# Reshaping an antibody against ribosomal protein bL17

The target, large ribosomal subunit protein bL17 from unclassified Elusimicrobiota: MGRRQLGVTSSHRRALLRNMATSLFKHERIETTIAKAKELRPYAEKLITHAKKGERFMVRRQIHDKMVFEKLFDVLAPRYAQRPGGYTRILRLAPRLGDNATRGMIMLVS

The starting antibody Fv: VH: QVQLVQSGAEVKKPGSSVKVSCKAFGGTLSSFSISWVRQAPGQGLEWMGRIGALLGTTNYAQKFQGRVTLIADKSTNTAYMELSSLRSEDTAVYYCAGRIVISDEPGSYIWGQGTMVTVSS VL: DIQMTQSPSSLSASVGDRVTITCRASQGISDFLAWYQQKPEKAPKSLIYAADTLLSGVPSRFSGSGSGTDFTLTISSLQPEDFATYYCQQSADTPFTFGGGTKVEIK

Computed backbone of the complex, before any changes:
Amino acid sequence: MGRRQLGVTSSHRRALLRNMATSLFKHERIETTIAKAKELRPYAEKLITHAKKGERFMVRRQIHDKMVFEKLFDVLAPRYAQRPGGYTRILRLAPRLGDNATRGMIMLVS
Amino acid sequence: QVQLVQSGAEVKKPGSSVKVSCKAFGGTLSSFSISWVRQAPGQGLEWMGRIGALLGTTNYAQKFQGRVTLIADKSTNTAYMELSSLRSEDTAVYYCAGRIVISDEPGSYIWGQGTMVTVSS
Amino acid sequence: DIQMTQSPSSLSASVGDRVTITCRASQGISDFLAWYQQKPEKAPKSLIYAADTLLSGVPSRFSGSGSGTDFTLTISSLQPEDFATYYCQQSADTPFTFGGGTKVEIK
């Protein structure tokens, strides 16, 4: 049962990652589950790496929001030009009263 | 409300250099990506390069690589374009065009008024 | 470098005419295309970005279309203030090249 998620296709998962990456780049932090944050991290960091190399077509396939696309090249890529990797951080959020929350925050490092 | 104001016209001899300034008023230069575009008399627009003013990151057209230097001086709120080894073919109006790097309209440019550079012997 | 071929290089038209200007990229550029208007002795003015997105303050008679390699600027009913030169520019890859321009003249 843990080998496969019911009701989730690889196409659906990829669309989710694209949408979450767009939100992450737009807001620079998002709240989600820890599991989703861990899946998002390598995907988002790869997009920043493409932007650092000037690879606009590679990024455009994933980031359709025009403002976020240009932000990635004009703001985020320059911000991380001297950093070899590790552009994101994941923080576990405090549990709410009496629950076993799996919530976390993924954010861009400053 | 932001304006880009460029330095005045220049007459230069072949082999010399020119440095055109582009000063931001009503805003902070570091918020901009500044592009430089030239237009020879009676000709079209030619992209030369850009600079991100916060960190000074540059992209140059290969045609100008080695002859053009773009500078952003945050302390004077002024961007500069320096073009060396001038030739008569460099006679043109030089424009700076600024885009706010985080904007609701990412295609909106604010253009300077242009600077005529004449290269003649 | 990505070449941008603009046509026609000039055209004559009357007030009220529908004007169509085309721009072709030497390779696919997705929707990374902008249109500019330039009047004599003036700096260019941004009209459209991302192929079809009209900037604030630009009259609705201007529209853009296209994706990939073929793009069109349309002026649905030419006004006296629209007599100018129009340029396309791609932003898919540096250098961000311009088309050669289309001069729209009064007939």

Binder residues carry H: (heavy) or L: (light) and are numbered sequentially along each chain; target residues have no prefix. The site is helical and rich in charge. The light chain meets Arg56, Phe57, Arg60 and Lys66, while the heavy chain covers Glu70, Asp74, Val75 and Pro78.

Every structure and outcome here is computed, not measured. Each round is compared with the reference, the best design so far.

## L:Ile29→Trp

Is L:Ile29→Trp a neutral change as far as binding goes?

Result: No, it is predicted to be detrimental. The isoleucine only grazes Phe57, and with tryptophan no reliable pose emerges. Perhaps the bulky ring disturbs CDR-L1.

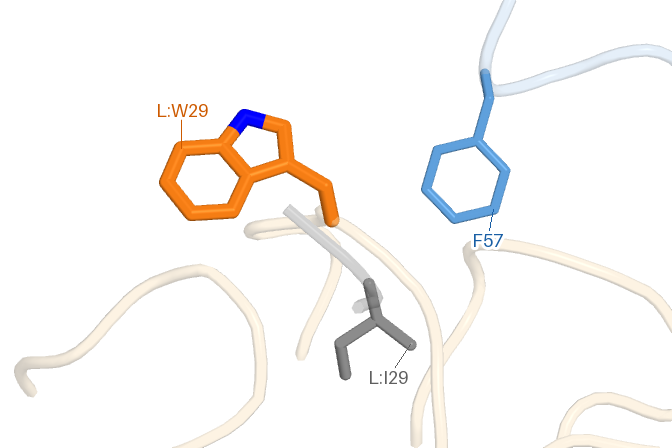
L:Ile29→Trp near Phe57, overlaid on the reference pose, with the old side chain gray, the new orange and the target blue. Only one of the repeated predictions is pictured each time, with dashes for its possible hydrogen bonds; the text follows the consensus of the predictions, so the two can differ.

## H:Leu55→Val

Does H:Leu55→Val sacrifice binding strength?

Result: No, predicted strength is roughly preserved. Both side chains rest against Pro78, so the shorter one apparently suffices for that contact. The reference keeps leucine.

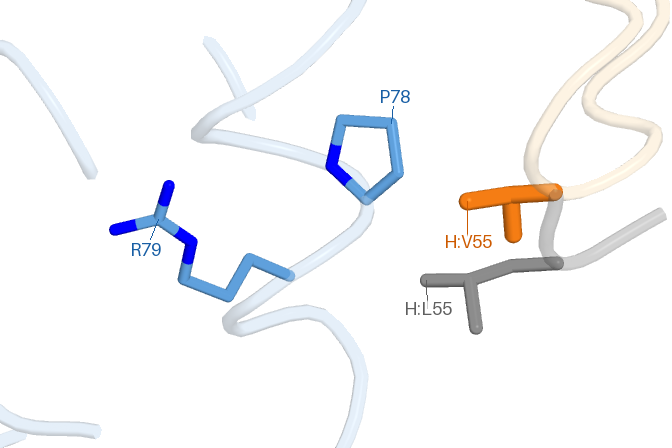
H:Leu55→Val beside Pro78 and Arg79.

## H:Leu55→Tyr + L:Ser30→Leu

Would you expect this pair to help the binder engage the target?

Result: Yes, it is predicted to help greatly, and both mutations enter the reference. H:Tyr55 reaches beyond Pro78 to Val75 and Arg79. L:Leu30 packs against Phe57 and Arg60, which serine only brushed. Elsewhere, H:Arg99 gains contact with Glu70, and L:Tyr49 with Lys66. Both larger side chains plausibly bury more nonpolar surface, including the arginines' hydrocarbon stems, but their contributions cannot be separated.

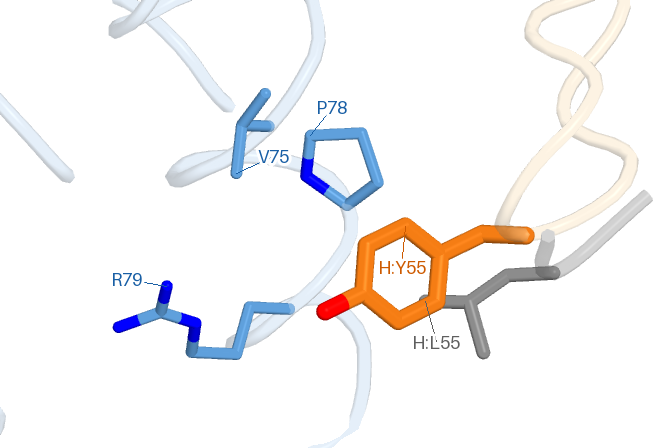
H:Leu55→Tyr with Val75, Pro78 and Arg79.

## L:Ile29→Asp

Is L:Ile29→Asp neutral for binding?

Result: No, modelled binding worsens. Aspartate replaces a faint touch on Phe57 with a backbone hydrogen bond to Arg60. However, L:Leu30 loses its packing with Arg60, H:Val101 with Val75, and L:Tyr49 with Lys66. The new bond seems not to repay those losses.

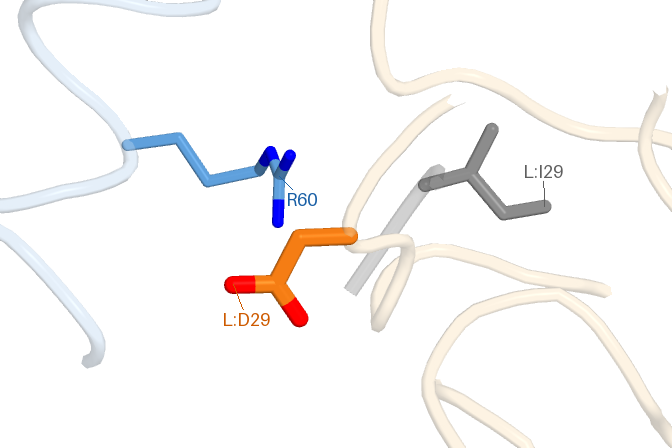
L:Ile29→Asp near Arg60, with the old binder overlaid on the new pose.

## H:Ile102→Gln + H:Ser103→Ile + H:Pro106→Phe

Does this rewrite of CDR-H3 sacrifice binding strength?

Result: Yes, predicted strength falls sharply. Glutamine gives up H:Ile102's packing against Met67, Lys71 and Val75, and H:Ile103 loses serine's slight touch on Met67. H:Phe106 meets Met67, Glu70 and Lys71, where proline met Lys66 and Met67. The pose shifts, adding light-chain bonds to Lys66 but parting L:Phe96 from Arg56. Losing a hydrophobic anchor, proline's rigidity, or both may be responsible.

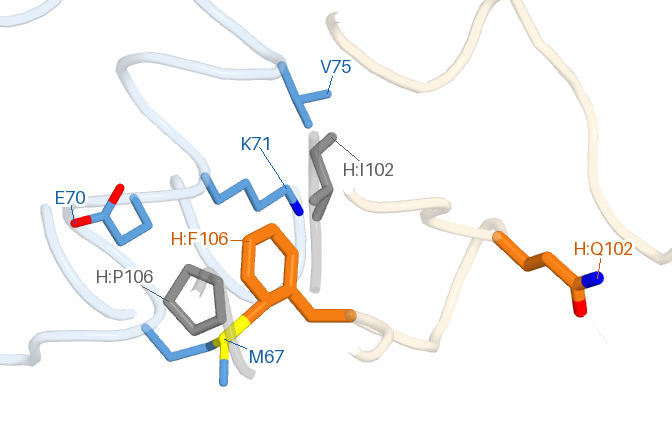
H:Pro106→Phe + H:Ile102→Gln with Met67, Glu70, Lys71 and Val75, the old binder overlaid on the new pose.

## H:Ser33→Val + H:Val101→Ile + L:Gly28→Leu

Would you expect these mutations to help engagement?

Result: Yes, they are expected to help, and all three join the reference. H:Val33 and L:Leu28 turn marginal contacts with Asp74 and Phe57, respectively, into packing, while H:Ile101 keeps Asp74 and Val75. The added nonpolar bulk apparently outweighs some costs: H:Arg50 loses its salt bridge to Asp74 and sits near the like-charged Arg56, and some CDR-H3 packing against Glu70 and Met67 disappears.

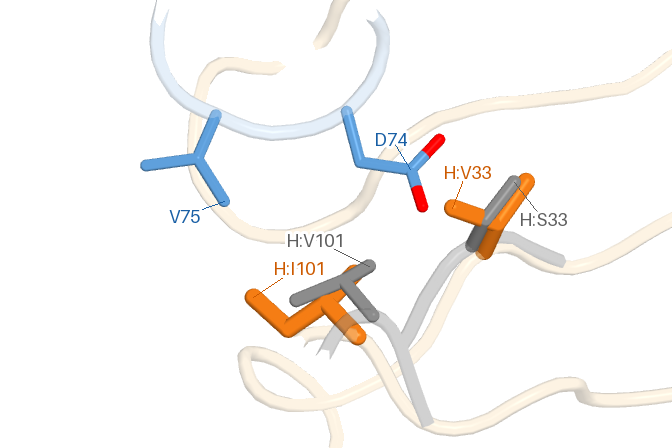
H:Val101→Ile + H:Ser33→Val beside Asp74 and Val75.

## L:Leu30→Thr + L:Asp31→Tyr

Is this CDR-L1 pair a neutral change?

Result: No, it is predicted to be highly detrimental. In the reference, L:Leu30 lies against Phe57 and Arg60, and L:Asp31 forms a salt bridge with Arg60. The variant has no dependable pose, possibly because it removes hydrophobic cover and a complementary charge together.

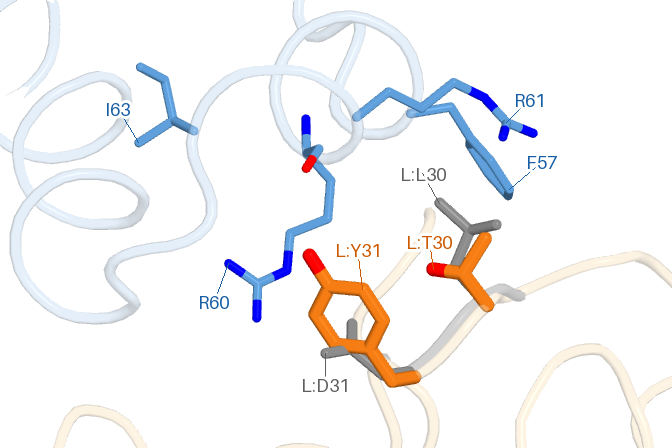
L:Leu30→Thr + L:Asp31→Tyr overlaid on the reference pose, near Phe57, Arg60, Arg61 and Ile63.

## H:Ile102→Phe + H:Ser103→Trp + L:Leu30→Ile

Do these mutations cost binding strength?

Result: Yes, the computed loss is large. H:Phe102 keeps Lys71 but loses Val75, and H:Trp103 merely skims Met67, as serine did. L:Ile30 lets go of Arg60 and hardly reaches Phe57. Gains elsewhere, including H:Arg50's restored salt bridge, do not compensate. Shape seems to matter as well as hydrophobicity.

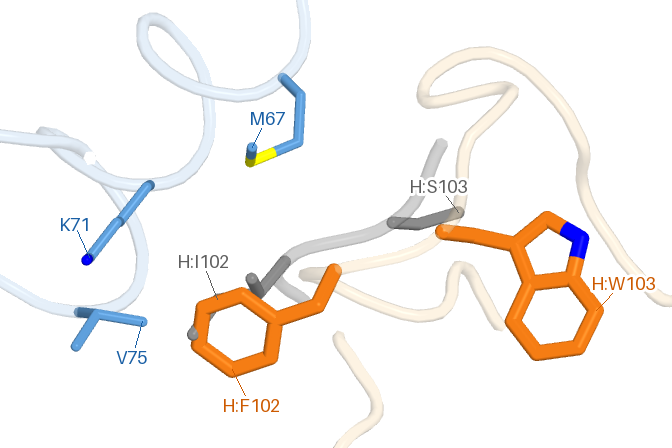
H:Ile102→Phe + H:Ser103→Trp with Met67, Lys71 and Val75.

## H:Val33→Ile + H:Tyr55→Asp

Should this pair help the binder engage?

Result: No, it is predicted to hinder engagement severely. H:Val33 sits against Asp74 and H:Tyr55 spans Val75, Pro78 and Arg79, but the variant cannot be placed with confidence. A short, charged aspartate probably covers that patch poorly, though crowding by isoleucine could contribute.

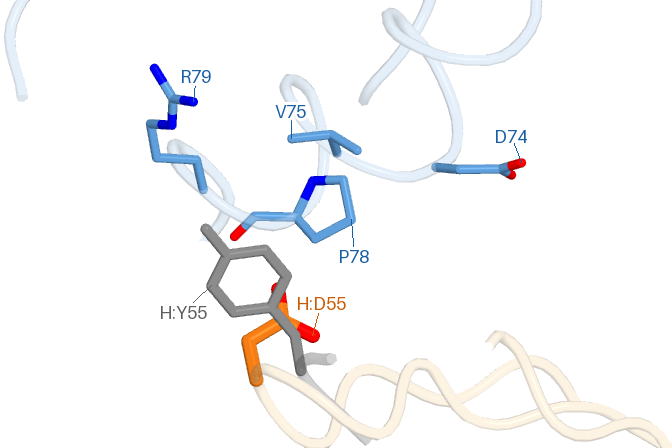
H:Tyr55→Asp with Asp74, Val75, Pro78 and Arg79.

## L:Phe32→Ser

Is L:Phe32→Ser neutral as far as binding goes?

Result: No, it is predicted to be beneficial, and serine enters the reference. Phenylalanine packs against Arg56, Arg60 and Phe69, whereas serine just brushes Arg60. L:Ala92 also loses Phe57, but L:Leu30 gains Arg61 and L:Phe96 gains Arg56. Removing the ring may let its neighbours settle better, although the contacts alone do not clearly explain the gain.

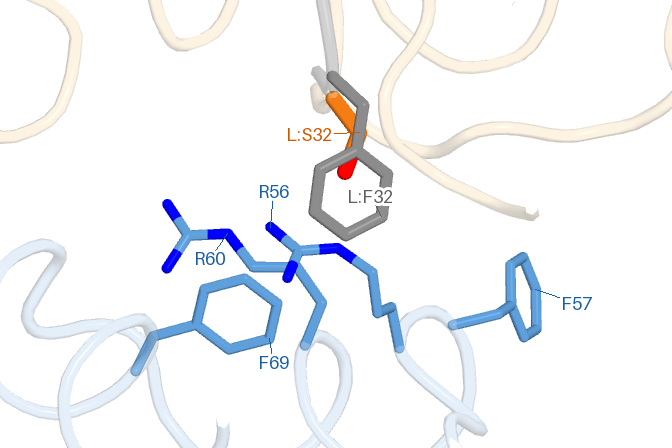
L:Phe32→Ser among Arg56, Phe57, Arg60 and Phe69.

## H:Ile100→Asp + L:Thr53→Asp + L:Ser91→Asn

Does this trio sacrifice binding strength?

Result: Yes, modelled strength drops. L:Asp53 trades a hydrogen bond with Lys66 for a salt bridge and packing, and L:Asn91 retains the backbone hydrogen bond to Arg56. Neither H:Ile100 nor its replacement holds the target steadily, yet H:Ile102 loses Lys71 and Val75 while H:Asp104 gains Met67. A rearranged CDR-H3 may cost more than the salt bridge earns.

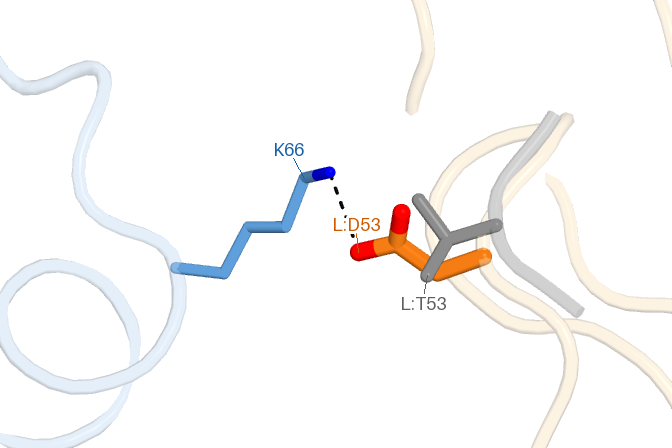
L:Thr53→Asp beside Lys66.

## H:Ile101→Thr + L:Ser91→Asn + L:Phe96→Tyr

Would you expect these mutations to aid engagement?

Result: No, predicted engagement is far poorer. H:Thr101 keeps Asp74 but loses Val75. L:Asn91 adds packing to the backbone bond with Arg56, and L:Tyr96 meets Arg56 as phenylalanine did. The lost hydrophobic contact is a plausible cause, though it is not isolated here.

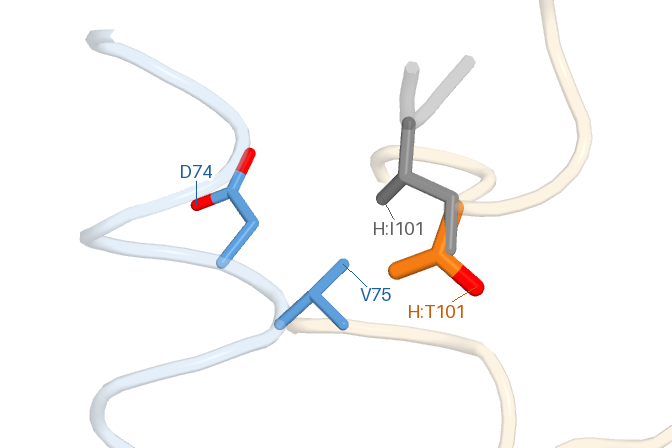
H:Ile101→Thr beside Asp74 and Val75.

## H:Arg50→His + H:Ile102→Pro + L:Ile29→Thr

Is this combination neutral for binding?

Result: No, it is computed to be very damaging, and no trustworthy pose remains. Histidine could relieve H:Arg50's repulsion with Arg56, but proline replaces the side chain covering Lys71 and Val75 and constrains the backbone. L:Ile29, despite scarcely reaching Phe57, has also proved sensitive. The blame cannot be apportioned.

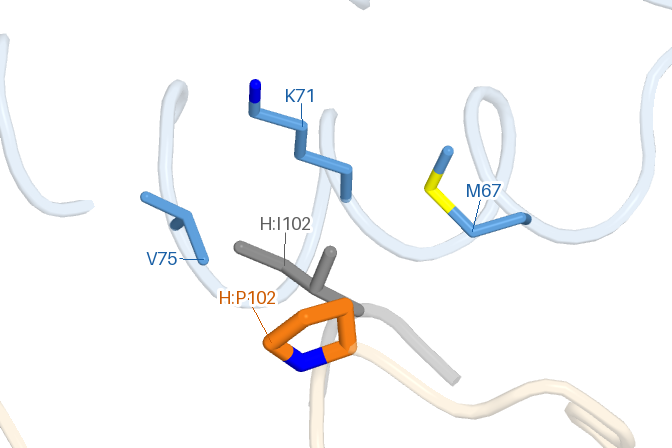
H:Ile102→Pro overlaid on the reference pose, near Met67, Lys71 and Val75.

## H:Ile101→Tyr

Does H:Ile101→Tyr give up binding strength?

Result: Yes, the predicted loss is large. Tyrosine contacts Asp74 and Val75 just as isoleucine does, but neighbouring H:Ile102 comes away from Val75. The ring may be too big for both residues to sit well.

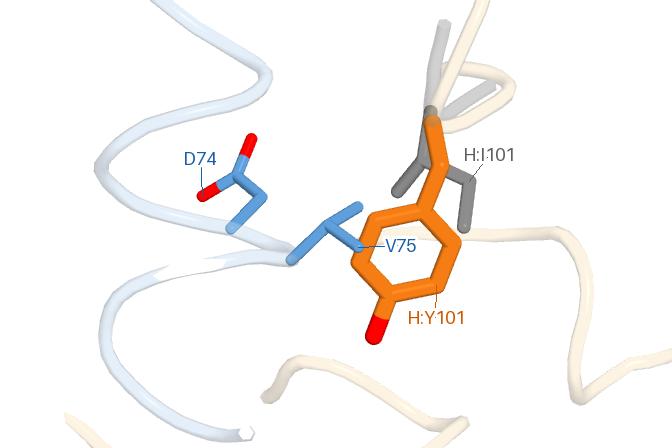
H:Ile101→Tyr beside Asp74 and Val75.

## H:Ile101→Thr + L:Leu30→Asn

Would this pair help the binder engage the target?

Result: No, it is expected to hinder engagement greatly. H:Ile101 covers Asp74 and Val75, and L:Leu30 covers Phe57, Arg60 and Arg61. With polar replacements the pose is uncertain, plausibly because both chains lose hydrophobic support at once.

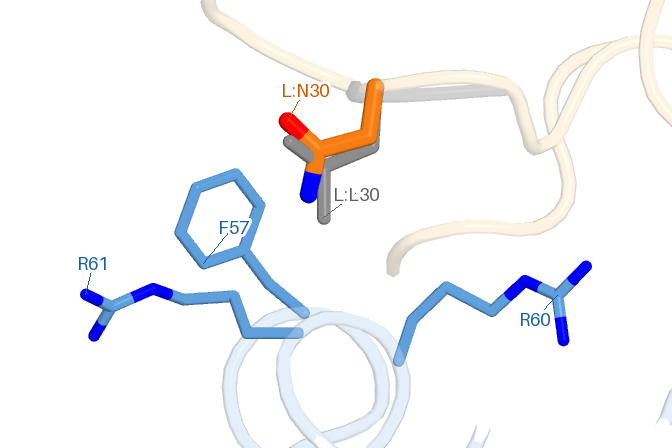
L:Leu30→Asn overlaid on the reference pose, near Phe57, Arg60 and Arg61.

## H:Val33→Ser + H:Ile102→Phe + L:Leu30→Asn

Are these mutations neutral together?

Result: No, modelled binding is much worse. H:Ser33 only grazes Asp74, where valine packed. H:Phe102 keeps Lys71 but exchanges Val75 for Met67, and L:Asn30 holds Phe57 while losing Arg60 and Arg61. H:Ile101 also leaves Val75. H:Arg50's repulsion with Arg56 disappears, but the thinner packing apparently matters more.

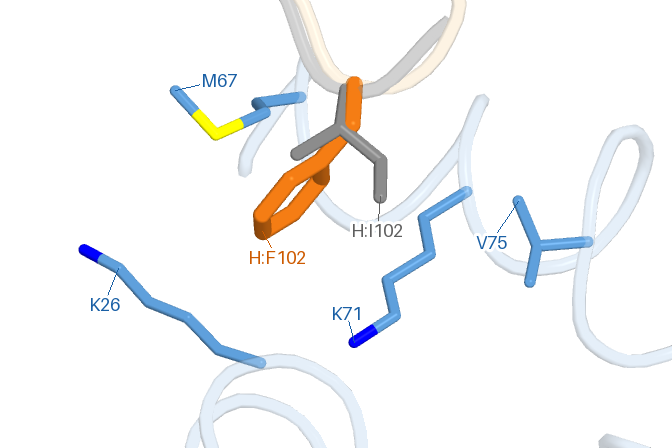
H:Ile102→Phe with Lys26, Met67, Lys71 and Val75.

## The best design

The best design is the reference established by L:Phe32→Ser, which also carries H:Ser33→Val + H:Leu55→Tyr + H:Val101→Ile + L:Gly28→Leu + L:Ser30→Leu. It is predicted to bind far better than the start, with a confidently modelled interface.

Its sequence: VH: QVQLVQSGAEVKKPGSSVKVSCKAFGGTLSSFVISWVRQAPGQGLEWMGRIGALYGTTNYAQKFQGRVTLIADKSTNTAYMELSSLRSEDTAVYYCAGRIIISDEPGSYIWGQGTMVTVSS VL: DIQMTQSPSSLSASVGDRVTITCRASQLILDSLAWYQQKPEKAPKSLIYAADTLLSGVPSRFSGSGSGTDFTLTISSLQPEDFATYYCQQSADTPFTFGGGTKVEIK

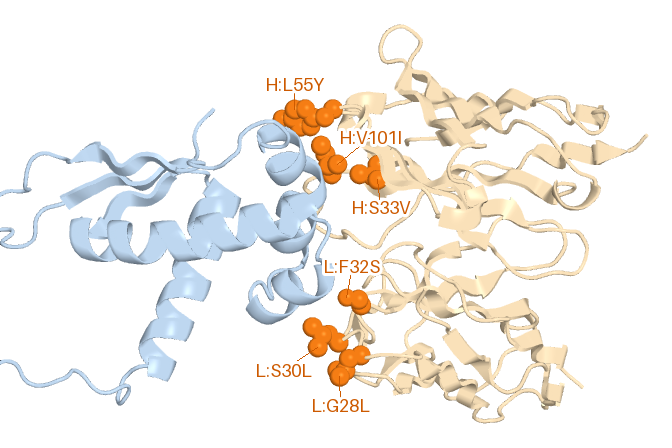
The whole final complex, with the target pale blue, the binder pale orange and the mutated side chains as orange spheres.

## What does this target want?

On the heavy chain, the predictions favor aliphatic packing around Asp74 and Val75 from H:Val33, H:Ile101 and H:Ile102, with aromatic H:Tyr55 over Pro78 and Arg79. On the light chain, they favor L:Leu28 and L:Leu30 against Phe57, with a small L:Ser32 nearby. Only that serine's benefit is shown in isolation.

Polar partners frame this packing: H:Arg99 pairs with Glu70 and Asp74, L:Asp31 with Arg60, and L:Thr53 with Lys66. Arg56 takes a backbone hydrogen bond with L:Ser91 and rests against L:Phe96.

The predictions disfavor replacing L:Ile29 or exchanging H:Ile101 for tyrosine. Combinations that replace H:Ile102 or L:Leu30, put threonine in place of H:Ile101, or put aspartate in place of H:Tyr55 also fare badly. Above all, they favor keeping CDR-H3 fitted against Val75 and CDR-L1 against Phe57 and Arg60, even over gaining a hydrogen bond or salt bridge.